# Fitting a nanobody around a helical tryptophan

A tryptophan sits on a helix of the DUF2795 domain-containing protein from Knoellia sp. Soil729, offering a broad aromatic face to a partner. This protein is our target, and the binder is a nanobody, numbered sequentially along its chain.

Target sequence: MSQDLRPQLDEYLSDRCLPATRDELQALLVQRHAPSRVLWELARLPENRRYSDLDQLYAALEAATAPTLPREPY

Starting nanobody: QVQLQQSGGGLVQAGGSLRLSCAASGRTSSIYAMGWFRQAPGKEREFVGGIEAADGTTTYADSVRGRFTISRDDAKATVYLQMNSLKPEDTAVYYCATLSFIIRGGLPVLEEIWGQGTQVTVSS

Predicted structure:
Amino acid sequence: MSQDLRPQLDEYLSDRCLPATRDELQALLVQRHAPSRVLWELARLPENRRYSDLDQLYAALEAATAPTLPREPY
Amino acid sequence: QVQLQQSGGGLVQAGGSLRLSCAASGRTSSIYAMGWFRQAPGKEREFVGGIEAADGTTTYADSVRGRFTISRDDAKATVYLQMNSLKPEDTAVYYCATLSFIIRGGLPVLEEIWGQGTQVTVSS
């Protein structure tokens, strides 16, 4: 992930949005009209983890690799 | 549910052009955004570009900006990736994907739906 995306996420997210899961954050970003590029970045996170603050979220995004192909790619 | 069918791809010499297609079917009104990704051998899948369903706004990765263009045909529910000035480093399997709404417990949740992938090979 480019560090340039962090300022974009900060425009739409604050510590008040946390704790939250990926899906909850994506729903909030949709509500706030965030560009889809940000939603695609969040999609790299595991769906079952809850993030407690923005630093934890950004650390996870920095560490995330591209998701593996879906189990059924079609 | 949304289903994606990709077409296009193939072998092309450096400097050439290809157009990839991604046809959506099913609950296409639930699509929030469509994206193009690529994965070269031994590398992680990377974002190439995307298009917002609501207003058609496009974004591109730096590595392809100015060379690749995303367009759509709403009547066919199809998104295209026009790839110009191709380089050997563009060689990869290209995937289209959607972020589509589903409702779970009364809340909107975004689901990723992926196409089957299409090989693009750019020879020097």

All structures and outcomes here are computed, and none comes from an experiment.

That tryptophan, target W40, initially meets binder F37 in the framework and A97 and L99 in the CDR3 loop. Each mutant is made from the best design so far, the template, and is compared with it. Every swap is in the binder.

## Y32F+G35K+F101L

Q: In CDR1, Y32 lies against target V30 and L39 and hydrogen-bonds to the A34 backbone, while G35 grazes target W40. In CDR3, F101 rests on target V30. Is Y32F+G35K+F101L likely to harm binding?

A: Yes, the predicted harm is large, and no reliable pose emerges. Losing the tyrosine hydroxyl or crowding lysine against target W40 could be responsible, but the swaps cannot be separated.

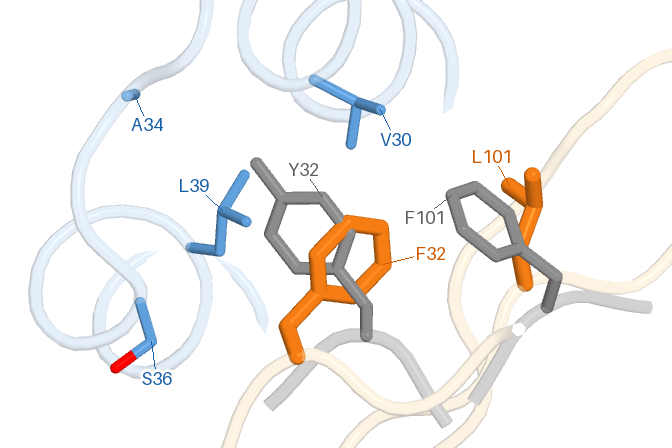
Y32F and F101L near target V30, A34, S36 and L39, with old side chains gray, new ones orange and target residues blue. Only one of the repeated predictions is pictured each time, with dashes for its possible hydrogen bonds; a bond that most other predictions lack is treated as absent in the text.

## L99D

Q: Binder L99 nestles against target L39 and W40. How would you characterise the effect of L99D?

A: Very unfavourable: predicted binding suffers badly, and the nanobody cannot be placed with confidence. In this arrangement, aspartate probably gives up nonpolar contact and brings a charge that is costly to bury.

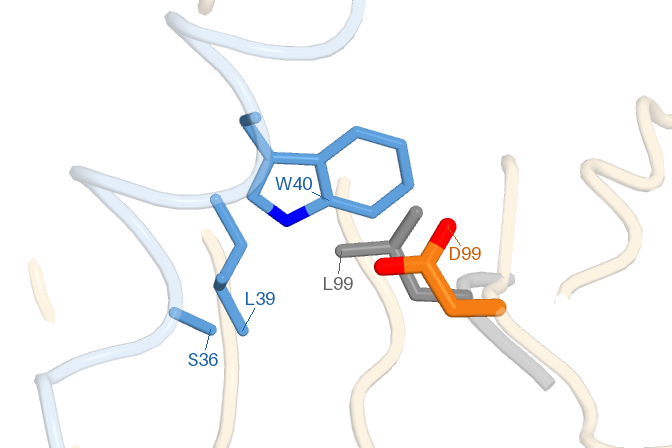
L99D laid onto the template's pose, with target S36, L39 and W40.

## P108L

Q: P108, in CDR3, only brushes target A27. Would P108L outcompete the template?

A: Plausibly not; they look evenly matched in the prediction. Leucine also just brushes target A27, and binder L110 loses contact with target V30. The extra bulk apparently finds little to hold here.

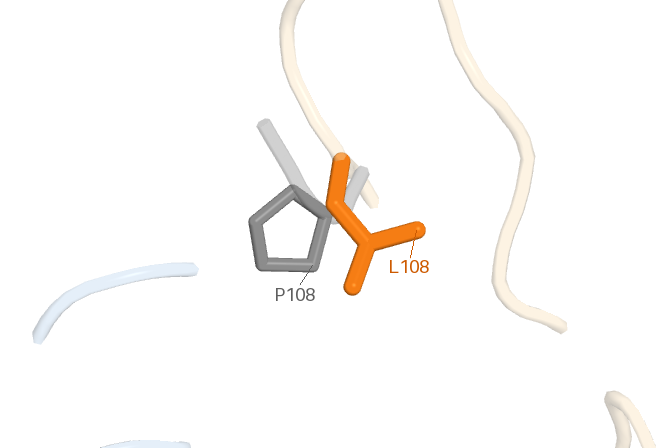
P108L, with no target residue close enough to be drawn.

## Y32D+M34L+V109D

Q: Binder Y32 covers target V30 and L39, M34 in CDR1 skims target W40, and V109 in CDR3 touches target D23. True or false: Y32D+M34L+V109D changes binding very little.

A: False; predicted binding deteriorates sharply, leaving no trustworthy pose. One aspartate replaces a ring on a nonpolar patch and the other may be repelled by target D23, though neither is tested alone.

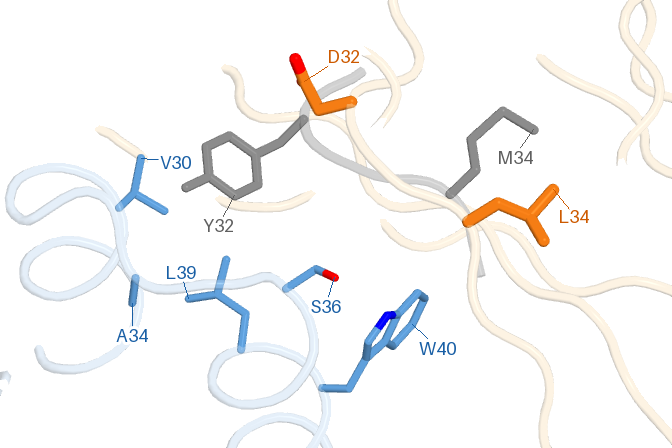
Y32D and M34L with target V30, A34, S36, L39 and W40.

## Y32W+T98V+L99R

Q: Binder Y32 and L99 share target L39, while T98 in CDR3 lightly touches target W40. Would you expect Y32W+T98V+L99R to destabilise the complex?

A: Yes, severe destabilisation is predicted, and the docking becomes uncertain. A larger ring and a long, charged arginine may be too much to fit around target L39.

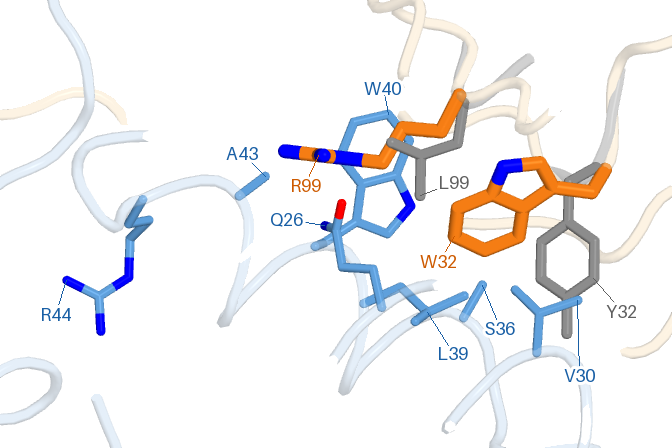
Y32W and L99R laid onto the template's pose, with target residues including V30, L39 and W40.

## E112L

Q: E112, late in CDR3, leans on target A43. Is E112L likely to be harmful?

A: No, it is predicted to be neutral. Leucine meets target W40 instead, trading one contact for another, which suggests the glutamate's charge is dispensable.

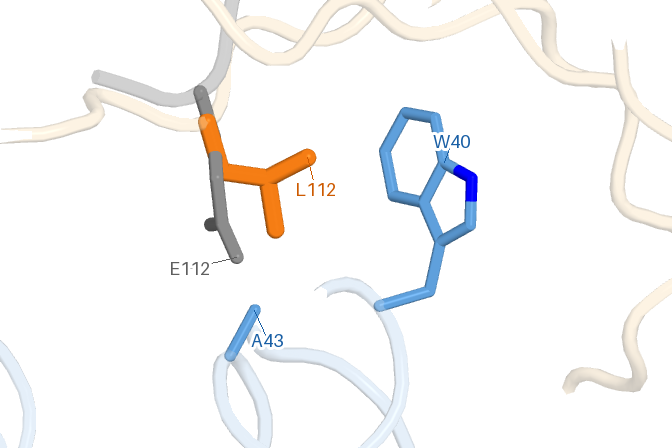
E112L beside target W40 and A43.

## A33M

Q: A33, in CDR1, makes glancing contact with target S36 and W40. What is the effect of A33M?

A: Strongly unfavourable: modelled binding drops steeply, without a convincing pose. A light contact need not mean spare room, and methionine is probably too long for this gap.

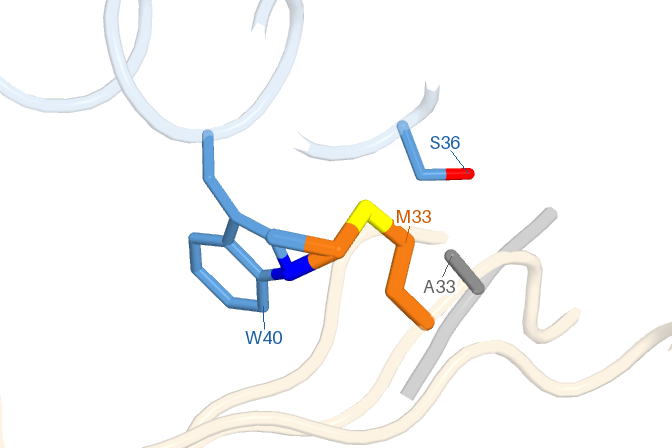
A33M beside target S36 and W40.

## Y32N+E52D+L99W

Q: Binder Y32 and L99 cover target V30, L39 and W40, while E52 in CDR2 hydrogen-bonds to target S36 and its backbone. Would Y32N+E52D+L99W outcompete the template?

A: No, it is predicted to lose by a wide margin, and its position is unresolved. Asparagine covers less surface, aspartate may fall short of the serine, and tryptophan may crowd the helix; any could contribute.

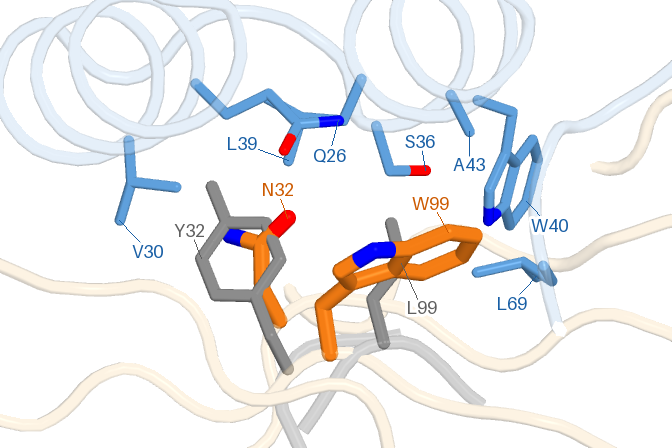
L99W and Y32N with target residues including V30, S36, L39 and W40.

## G35L

Q: Binder G35, with no side chain, sits at the fringe of target W40. True or false: G35L changes binding very little.

A: False; predicted binding deteriorates, and no dependable pose is found. Glycine probably leaves space for the target's ring, a reading that also fits the earlier mutant with lysine here.

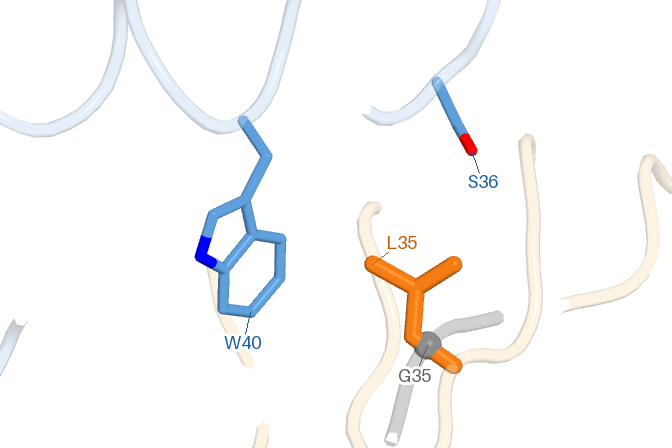
G35L beside target S36 and W40.

## Y32F+L99F+P108V

Q: Binder Y32 bonds to the backbone of target A34, L99 lies against target L39 and W40, and P108 skims target A27. Would you expect Y32F+L99F+P108V to destabilise the complex?

A: Yes, it is predicted to be less stable, with its geometry in doubt. All the new side chains are nonpolar, so greasiness alone seems insufficient; shape or the missing hydroxyl may matter.

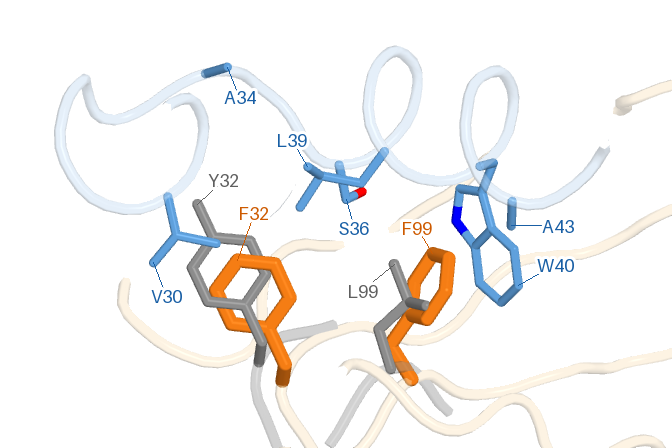
Y32F and L99F with target residues including V30, A34, L39 and W40.

## F101R

Q: The ring of binder F101 rests on target V30. Is F101R likely to be harmful?

A: No, it is predicted to be beneficial, and this mutant becomes the template. Arginine makes no lasting target contact, but the pose shifts: binder L107 reaches target D23 and E24, and binder P108 settles against target A27. The gain seems indirect, perhaps because removing the ring lets CDR3 lie closer along this helix.

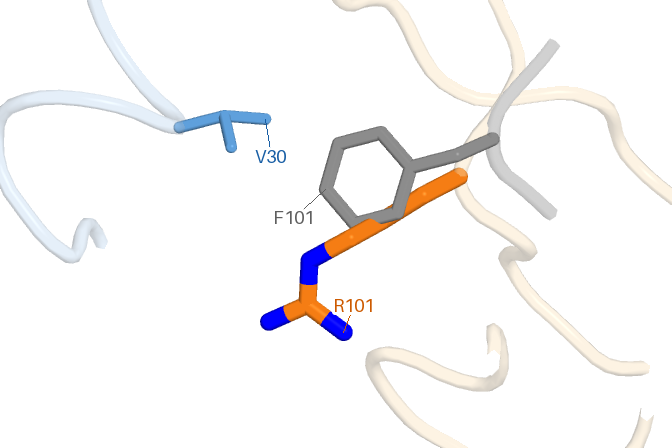
F101R near target V30.

## L99M

Q: In the new template, binder L99 still touches target L39 and W40. How would you characterise L99M?

A: Neutral: predicted binding is essentially unaltered. Methionine keeps those contacts and also reaches target S36, so a flexible nonpolar chain of similar size seems an adequate substitute.

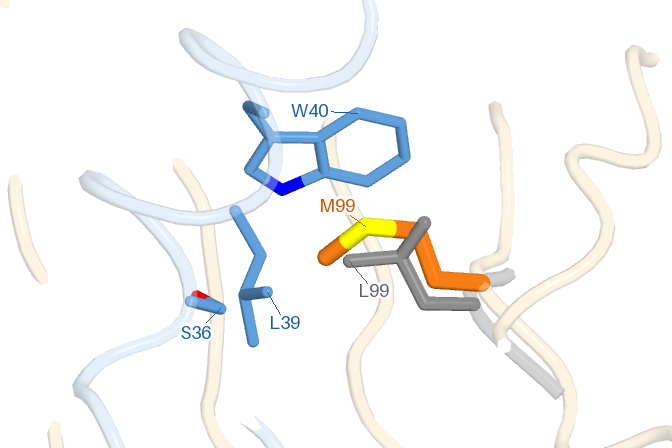
L99M with target S36, L39 and W40.

## L99D with R101 in place

Q: Binder L99 lies against target L39 and W40, in a loop that now carries R101. Would L99D outcompete this template?

A: No, it is predicted to lose heavily, again without a credible pose. The arginine alone evidently does not make up for putting a charge against this nonpolar patch.

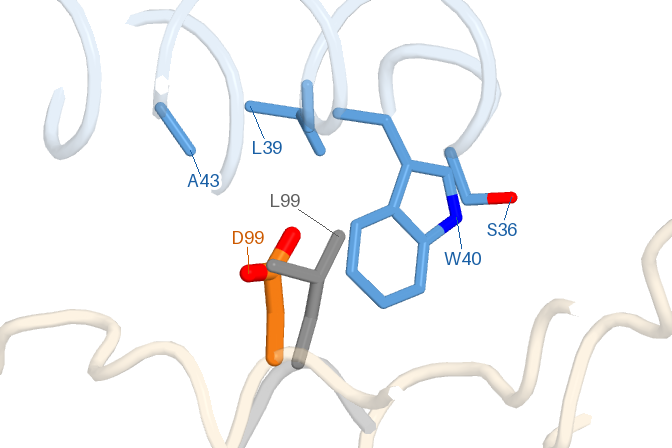
L99D laid onto the template's pose, with target S36, L39, W40 and A43.

## E111K

Q: E111, in CDR3, has no persistent contact with the target. True or false: E111K changes binding very little.

A: True, as predicted. Lysine also stays clear, which probably explains why reversing the charge matters so little. Elsewhere, binder E52 gains contact with target P35, and binder Y95 and W114 with target P70, to no net benefit.

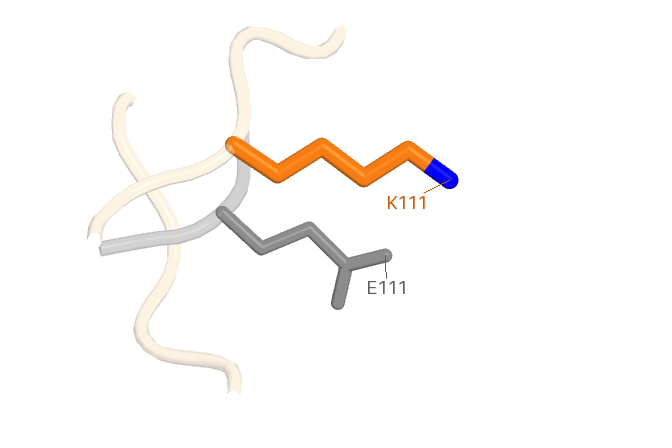
E111K, with no target residue near enough to be drawn.

## L99D+P108L+E111K

Q: Binder L99 touches target L39 and W40, P108 sits against target A27, and E111 is free of the target. Would you expect L99D+P108L+E111K to destabilise the complex?

A: No, predicted stability stays about the same, so the template is kept. The pose shifts, and binder D99 hydrogen-bonds to target S36 while touching W40. Binder L108 meets target V30; binder F47 and the T98 backbone engage target W40. Meanwhile, binder Y32 lets go of target V30, A34 and S36. The accompanying swaps apparently allow an arrangement in which aspartate has a polar partner.

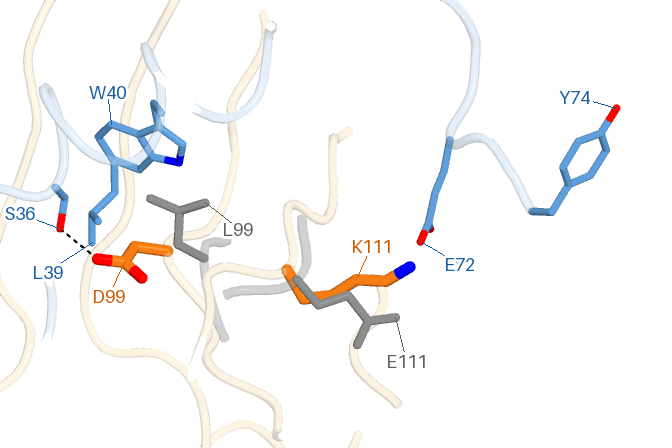
L99D and E111K with target S36, L39, W40, E72 and Y74.

## R101F+P108L+E112P

Q: Binder R101 has no lasting contact, P108 touches target A27, and E112 lies against target W40 and A43. Is R101F+P108L+E112P likely to be harmful?

A: Yes, it is predicted to weaken binding. Binder F101 returns to target V30, L108 only grazes target A27, and P112 keeps target A43 but not W40. Undoing F101R is a plausible cause, although the other swaps may contribute.

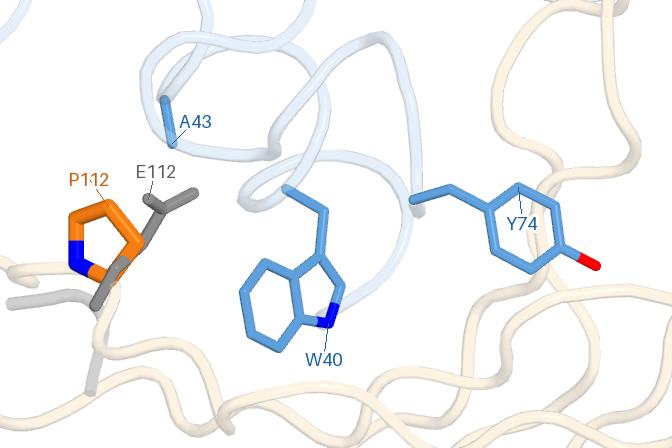
E112P with target W40, A43 and Y74.

## Y32H

Q: In the template, binder Y32 contacts target V30, S36 and L39 and hydrogen-bonds to the A34 backbone. What is the effect of Y32H?

A: Unfavourable: predicted binding suffers. Histidine retains only target V30. Binder P108 also loses target A27, and the binder L110 backbone loses its hydrogen bond to target Q26. In this pose, tyrosine's reach and hydroxyl seem to steady the wider interface.

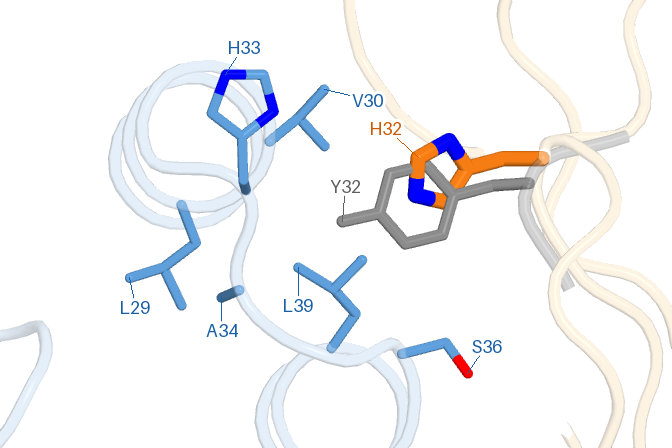
Y32H with target residues including V30, A34, S36 and L39.

## L99D+P108L+E112P

Q: Binder L99 rests against target L39 and W40, P108 against target A27, and E112 against target W40 and A43. Would L99D+P108L+E112P outcompete the template?

A: Yes, it is predicted to, and it becomes the template. The pose shifts, with binder D99 hydrogen-bonding to target S36, L108 meeting target V30, and P112 just brushing target W40. Binder A33 and F47 close on target W40, while binder Y32 releases target V30, A34 and S36. Binder D62 comes near the like-charged target D4, a possible cost.

The evenly matched L99D+P108L+E111K differs only at positions 111 and 112. Proline may help by stiffening the loop, but the contacts do not settle this.

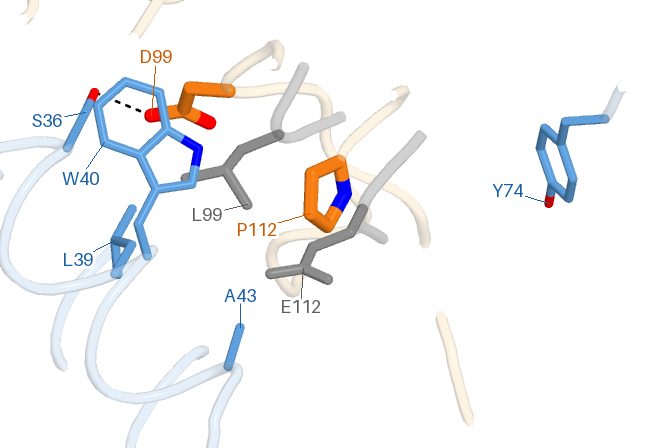
L99D and E112P with target S36, L39, W40, A43 and Y74.

## What this target wants

The best design carries L99D+F101R+P108L+E112P. It is predicted to bind far better than the start, and its modelled interface is moderately confident.

Final nanobody: QVQLQQSGGGLVQAGGSLRLSCAASGRTSSIYAMGWFRQAPGKEREFVGGIEAADGTTTYADSVRGRFTISRDDAKATVYLQMNSLKPEDTAVYYCATDSRIIRGGLLVLEPIWGQGTQVTVSS

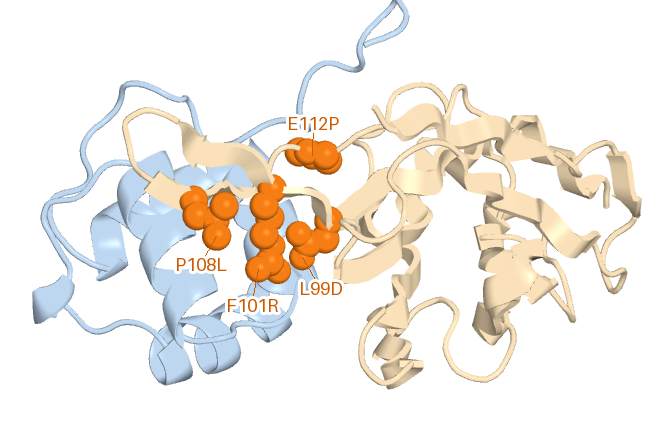
The final complex, with the target pale blue, the binder pale orange and side chains that differ from the start as orange spheres.

The predictions favour enclosing target W40 with aromatic F37 and F47, small A33 and nonpolar L110 from the binder, plus a hydrogen bond from its T98 backbone. Target S36 suits hydrogen-bond acceptors, here binder E52 and D99.

They also favour laying CDR3 along the neighbouring helix. Nonpolar binder L107, L108 and V109 cover the stretch from target D23 to V30, and binder R104 forms a salt bridge with target D23, albeit near the like-charged target R22. At binder position 101, arginine is preferred to phenylalanine, and it finally touches target V30.

The predictions argue against bulk at binder positions 33 and 35, and against replacing binder Y32 while it holds target V30, A34 and L39. Binder position 99 depends on context: leucine or methionine suits the earlier pose, and aspartate is tolerated only in the shifted one, alongside R101, L108 and a further CDR3 swap. For this target, the predictions favour choosing those loop residues together.